Editing a nanobody against ribosomal silencing factor RsfS

Target, RsfS from Eubacteriales: METYKELALEIAEFIDDKKGEDIIILDLRGKSSLTDFFVIATGLNDRNTAAIAHHVEDMLEKKGIEIHHKEGHRAGEWVVLDYIDIIVHIFNEEKREYYSIERIWQDAERIEPQFAKVN

Starting nanobody, numbered sequentially along the chain: DVQLVESGGGSVQAGGSLRLSCAASGKTSSIYSMGWFRQAPGKEREGVAAGQRLIGITYYADSVKGRFTVSLDNAENTVYLQMNSLKPEDTALYYCAAVSRFSFELLDPDSYDYWGQGTQVTVSS

The two are predicted to dock like this:
Amino acid sequence: METYKELALEIAEFIDDKKGEDIIILDLRGKSSLTDFFVIATGLNDRNTAAIAHHVEDMLEKKGIEIHHKEGHRAGEWVVLDYIDIIVHIFNEEKREYYSIERIWQDAERIEPQFAKVN
Amino acid sequence: DVQLVESGGGSVQAGGSLRLSCAASGKTSSIYSMGWFRQAPGKEREGVAAGQRLIGITYYADSVKGRFTVSLDNAENTVYLQMNSLKPEDTALYYCAAVSRFSFELLDPDSYDYWGQGTQVTVSS
């Protein structure tokens, strides 16, 4: 029953492996019927953003998880990986700040990745 | 498996206002985005305004910014287009569209899977 939560946490680890920053997971269950989780991160630059997205997709493909839709990875400013029950958002710094999509869901519960619990 | 029904079209004098509505029915729980397109005779269908349900971002064609407002009612699966300061060049058949995947290319008609039949807007000078 927590399979998608566990997958979202794993995706956050894949993002961290490729130097993704400001990684947050939003739990949208009970807040939206469209998806269960957002995973949101910032890439160091447009190329790193695209590299993170490619890594996440590659790792999930190896687990037999097929992407539903992806968008934006060519430019690397905002990459979306749509896995239906999980939507992954990887922004460059400028677009992360400009869109600030986590503010739309500021009342959603945040799930802390284990590697982010330093201190 | 999604049906879209537009309403609110009509004739109006330049400078006037109209409000379009589009109600979605069927498998609406998977609709991520809804938007408005228009097609004048002899022209290609063009994006007017659209909204994304999950992140609340709205998109507008440059020709309508400041005059048109798109809004979504997530509880009613309805998208609205408030059209103010109408001009004769706004005359067109207006279509509602929807899509069941996350996308941010929302003024591109190729991003959409479901289409309404259209409602006529006529603006006279």

All structures and binding outcomes here were predicted from models of the complex, not measured.

1. The first design combined S30R in CDR1 with R101F in CDR3. Binder S30 had only grazed target L34, while R101 lay against target H69. The pair ranked better and became the template, the best design so far and the base for further edits. R30 formed a salt bridge with target D85, hydrogen-bonded to the L34 backbone and touched L34 and I84, while F101 stayed against H69. Arginine's reach and charge plausibly suited this acidic loop, though either edit could have supplied the gain.

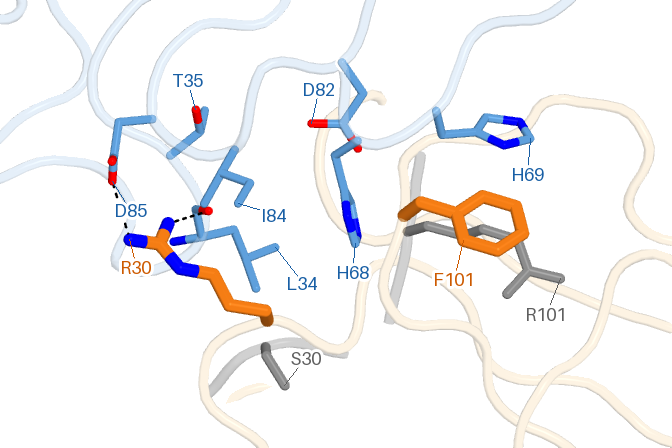
S30R and R101F near target L34, H69, I84 and D85, with old side chains gray, new ones orange and target residues blue. These views use one predicted model apiece and draw its polar contacts as dashes; the text counts only contacts that most of the models share.

2. L54I changed a CDR2 leucine that touched target L34, T35 and F38 and made a backbone hydrogen bond to W105. The modelled interaction got stronger, and the edit was kept. I54 retained that bond and traded T35 for packing against W105. Its earlier branching may have fitted this hydrophobic patch better, although some neighboring contacts were lost.

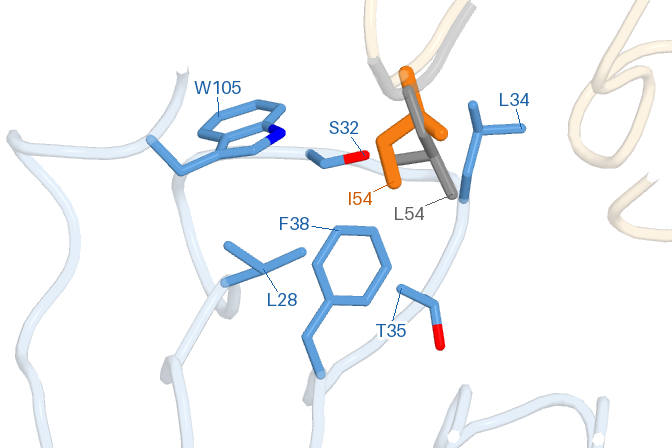
L54I beside target L34, T35, F38 and W105.

3. I55E was paired with S103I. Binder I55 had rested on target F38, W78 and I101, and S103 in CDR3 had hydrogen-bonded to target E71. This design ranked far worse, and no reliable binding arrangement emerged. Burying a charge and removing a hydrogen-bonding hydroxyl were both plausible causes.

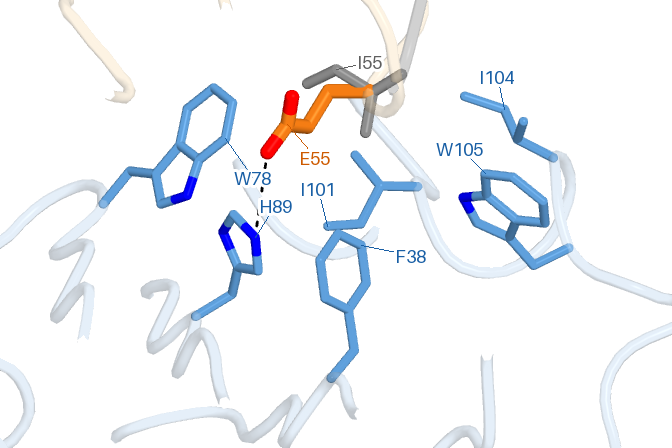
I55E among target F38, W78, I101 and I104.

4. Next came I31Y and E105R. In CDR1, I31 barely reached target L34; in CDR3, E105 lay against the like-charged target E71 and bonded to it through the backbone. The pair was predicted to be very damaging. Y31 stayed peripheral, R105 found no stable contact, and binder S103 lost its bond to E71. Disturbed CDR3 contacts may have outweighed any relief of repulsion, but neither edit could be singled out.

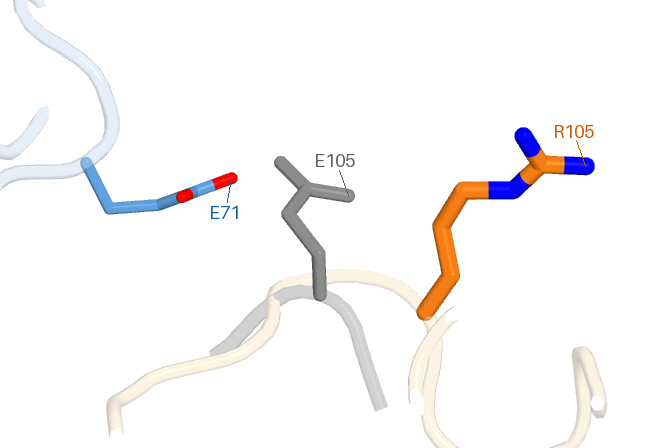
E105R near target E71.

5. E105R was then combined with I55M, changing the glutamate beside target E71 and the isoleucine on target F38, W78 and I101. The design was expected to enhance affinity and became the template. M55 touched target W78, I101 and I104, and R105 kept the backbone bond and packing with E71. Flexible methionine may have suited the hydrophobic surface, and the like-charge pairing was gone, though no salt bridge appeared. The contributions were not separated, but E105R was evidently acceptable in this combination.

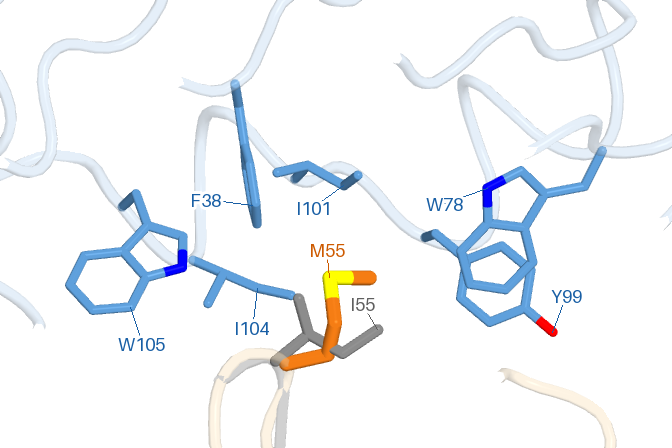
I55M among target F38, W78, I101 and I104.

6. F101L and S103R replaced the binder's ring against target H69 and its hydroxyl bonded to target E71. The modelled interaction became much weaker. L101 still touched H69, and R103 bonded to H69 instead of E71, while binder F102 lost its backbone bond to target D82. A positive charge near E71 apparently did not ensure a useful pairing, though either edit could have been responsible.

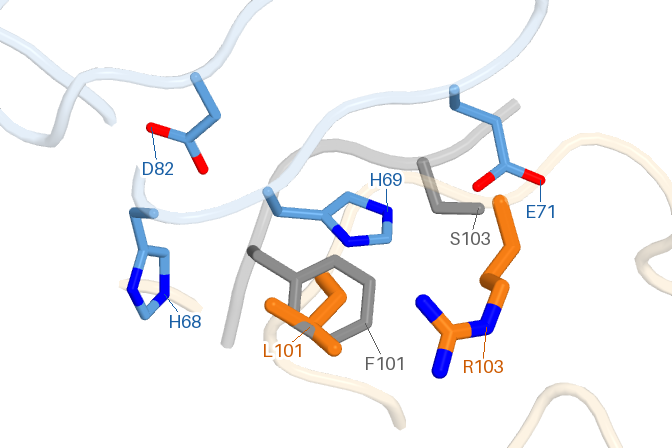
F101L and S103R near target H68, H69, E71 and D82.

7. S100L enlarged a CDR3 residue that only brushed target H68. The edit was predicted to be tolerated, ranking about the same, and was not kept. Leucine hardly touched H68 either, so its extra bulk probably had nothing to bury against. Binder R30 lost its bonds to target L34 and D85 without an evident penalty.

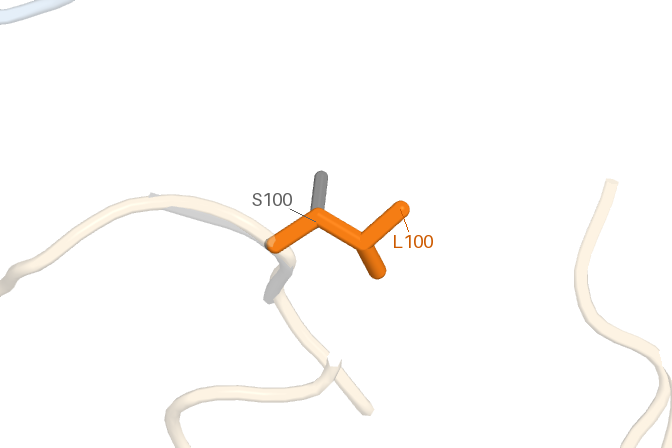
S100L, with no target residue close enough to be drawn.

8. M55E and I57R put charges into CDR2, where M55 had contacted target W78, I101 and I104, and I57 had leaned on target Y99. Together they were expected to reduce affinity sharply. E55 lost W78, while R57 stayed on Y99 and hydrogen-bonded to its backbone. That bond probably could not repay the cost of placing charged groups on a largely nonpolar surface.

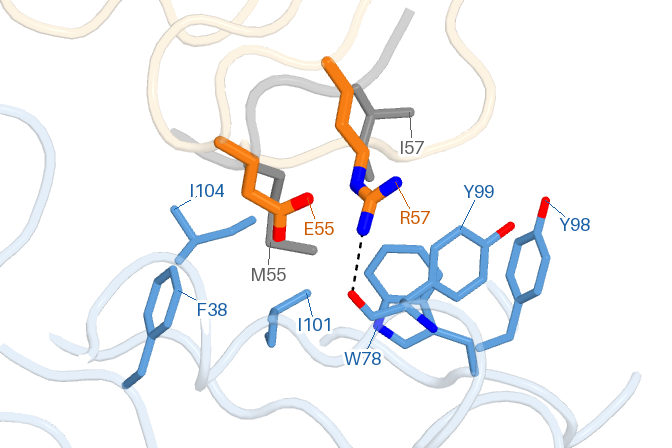
M55E and I57R near target W78, Y99, I101 and I104.

9. S103I alone replaced the serine bonded to target E71. It ranked far worse. The binder's isoleucine scarcely reached E71, and contacts shifted elsewhere, with I54 leaving target L34 and W105. Since isoleucine has no side-chain hydrogen-bond donor, the result suggested that a small polar residue helped seat CDR3 here.

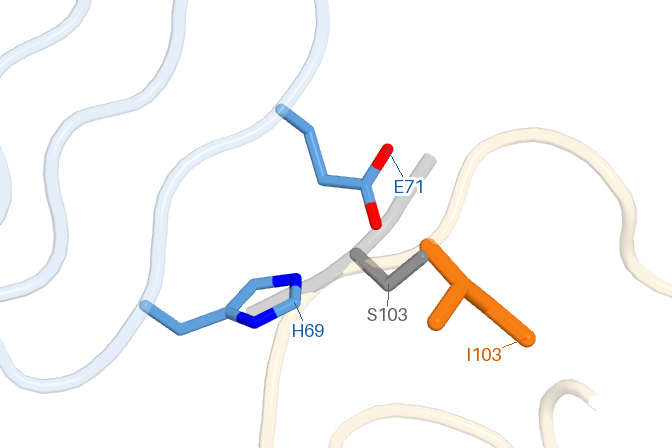
S103I beside target H69 and E71.

10. S100G removed the binder side chain that lay at the fringe of target H68. The modelled interaction got weaker, and serine was retained. The contacts were essentially unchanged and offered no explanation. Glycine may have made the loop too flexible, which would also fit the tolerance of leucine.

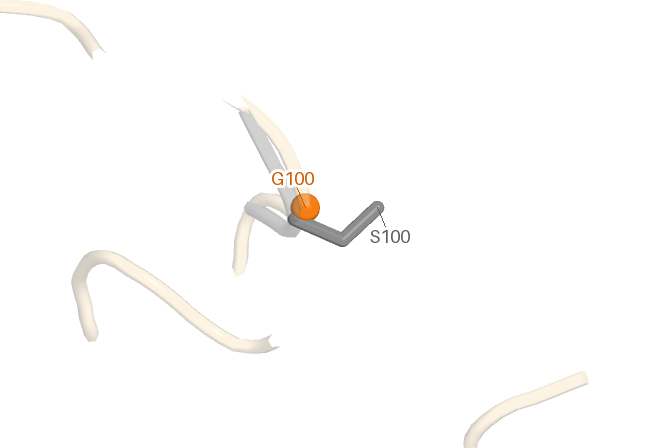
S100G, with no target residue near enough to be shown.

11. S29Y accompanied F102S. In CDR1, S29 had grazed target S33 and L34; in CDR3, F102 packed against target W78, V80, I87 and H89 and made a backbone bond to D82. The prediction was severely damaging, with no dependable placement of the binder. Removing a large ring from the target's hydrophobic strand surface was the likelier cause, although S29Y was not tested separately.

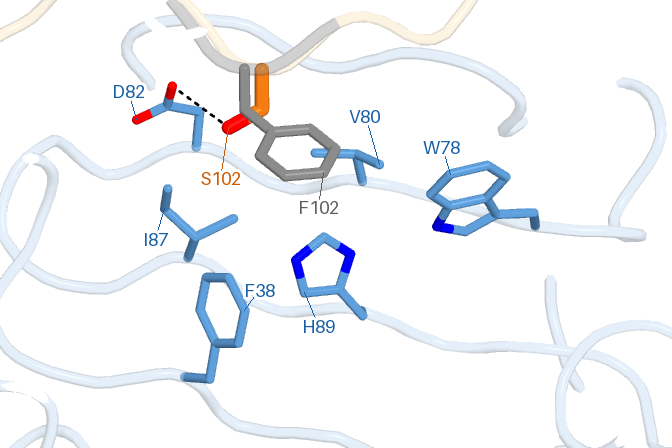
F102S among target W78, V80, D82, I87 and H89.

12. F101L was tried by itself, replacing the phenylalanine against target H69. This design ranked far below the template. L101 touched both H68 and H69, but binder R30 lost its salt bridge to target D85, and binder Y32 and I54 lost contacts with target L34. A flat ring may have sat better against the histidine and helped position the other loops.

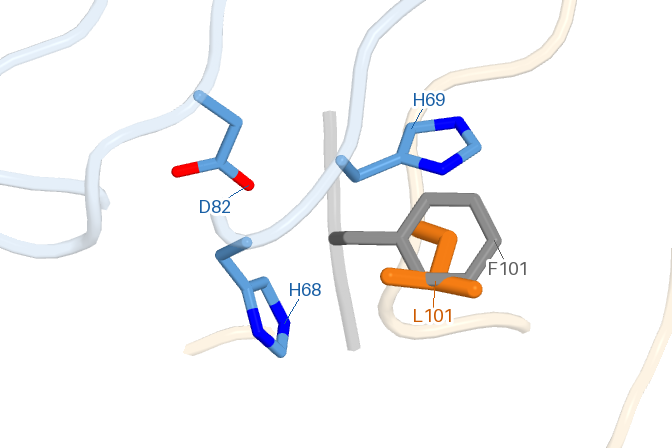
F101L near target H68, H69 and D82.

13. Y59G removed a CDR2 ring that made only marginal contact with target Y99. It was predicted to be advantageous and became the new template. G59 had no steady contact, and binder I57 also came away from Y99. The contacts did not account for the gain; perhaps the loop settled more easily without the bulky tyrosine.

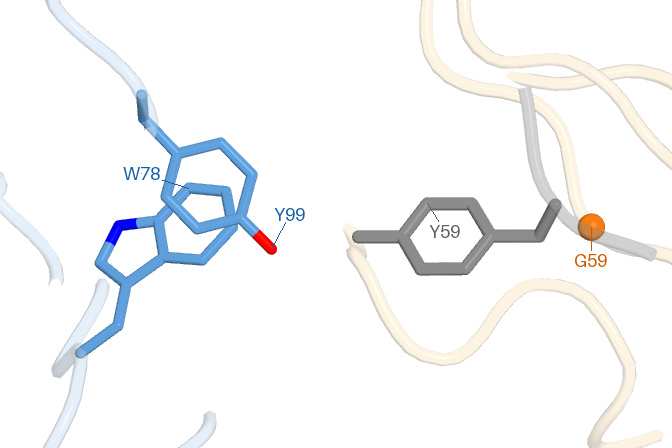
Y59G near target W78 and Y99.

14. I57R was combined with S103I. Binder I57 now had no stable target contact, while S103 still bonded to target E71. The design ranked much worse and could not be placed with confidence. S103I had been damaging alone, so this revealed little about the arginine.

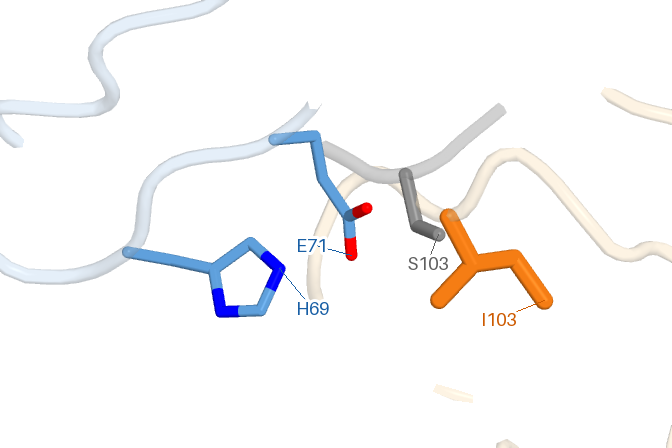
S103I near target H69 and E71.

15. R53L and S103I altered a CDR2 arginine resting on target L34 and the serine bonded to target E71. A large drop in affinity was predicted, and the model found no convincing complex. Loss of the serine could again have sufficed, leaving the effect of R53L unknown.

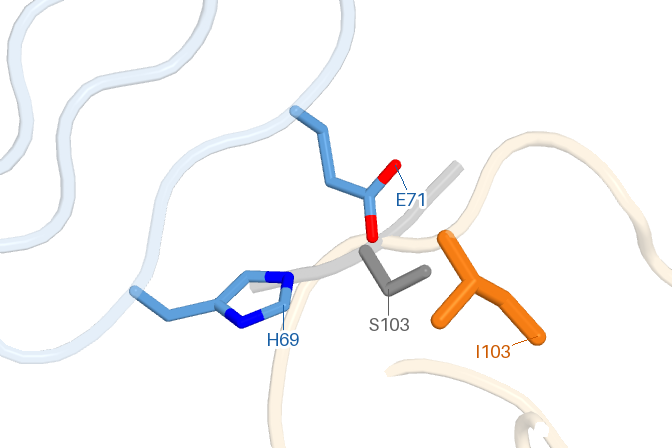
S103I shown with target H69 and E71.

16. R53L was next paired with M55E. Binder R53 had touched target L34, and M55 had spanned target W78, Y99, I101 and I104. The pair ranked far worse, with no trustworthy binding arrangement. Suspicion fell on glutamate 55, which had also appeared in designs 3 and 8.

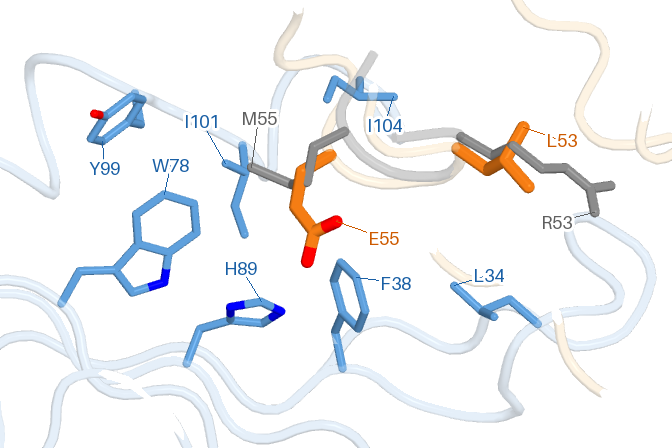
M55E and R53L near target L34, W78, Y99, I101 and I104.

17. M55E alone changed the methionine lying on target W78, Y99, I101 and I104. It was expected to reduce affinity greatly, and the binder's placement became uncertain. Glutamate was therefore damaging without a second edit, probably because this hydrophobic patch offered little to compensate for stripping water from a carboxylate.

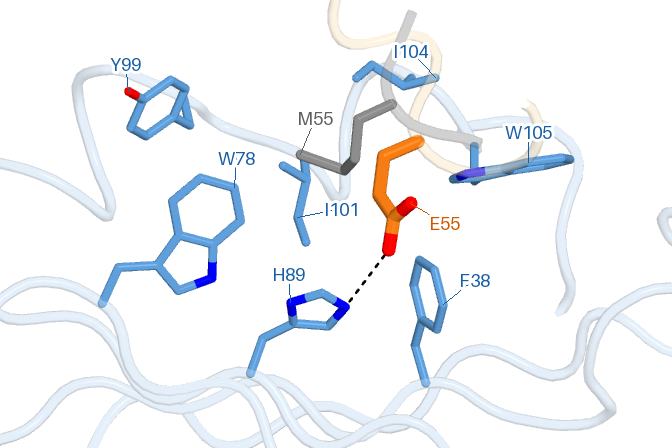
M55E among target W78, Y99, I101 and I104.

18. I57R alone replaced the CDR2 isoleucine that had no lasting target contact in the template. It ranked far worse and gave no reliable complex. Lost contacts could not explain this. A long, charged side chain may have fitted poorly near target W78 and Y99, or altered the loop's shape.

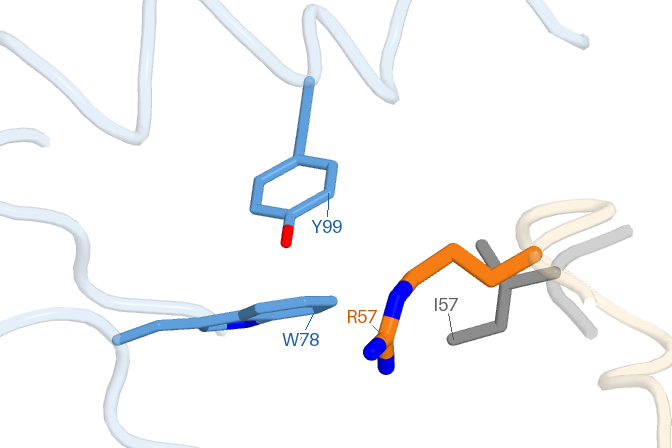
I57R near target W78 and Y99.

Design 13 was the best overall and ranked far better than the starting nanobody. Its predicted interface was confident, and it carried S30R, L54I, I55M, Y59G, R101F and E105R.

Final sequence: DVQLVESGGGSVQAGGSLRLSCAASGKTSRIYSMGWFRQAPGKEREGVAAGQRIMGITGYADSVKGRFTVSLDNAENTVYLQMNSLKPEDTALYYCAAVSFFSFRLLDPDSYDYWGQGTQVTVSS

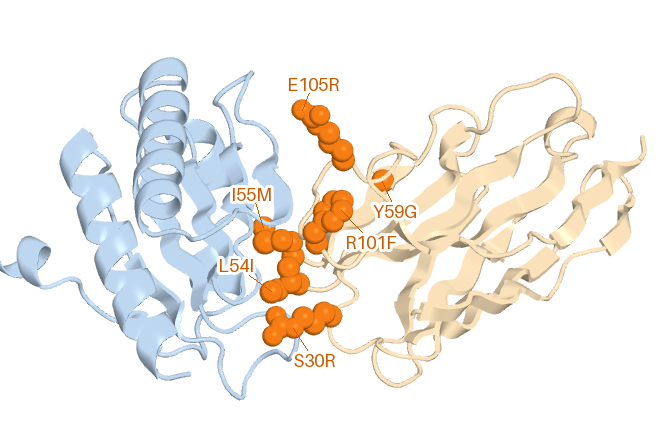
The final complex, with the target pale blue, the binder pale orange and side chains that differ from the start as orange spheres.

For this target, the predictions favored hydrophobic coverage bordered by well-placed polar contacts. In CDR2, isoleucine at 54 suited target L34, F38 and W105, and a nonpolar side chain at 55, methionine in the best design, covered target W78, Y99, I101 and I104. In CDR3, phenylalanine was preferred to leucine at 101 against target H69, the rings of F102 and F104 covered target W78 and V80, and serine at 103 bonded to target E71. The best design also placed R30 by target D85 and R105 by target E71, although neither edit was tested alone.

The predictions argued against glutamate at binder position 55, arginine at 57, glycine at 100, leucine at 101, isoleucine at 103 and, less certainly, losing the ring at 102. Positions with little direct contact also mattered: they favored glycine over tyrosine at 59 and keeping isoleucine at 57.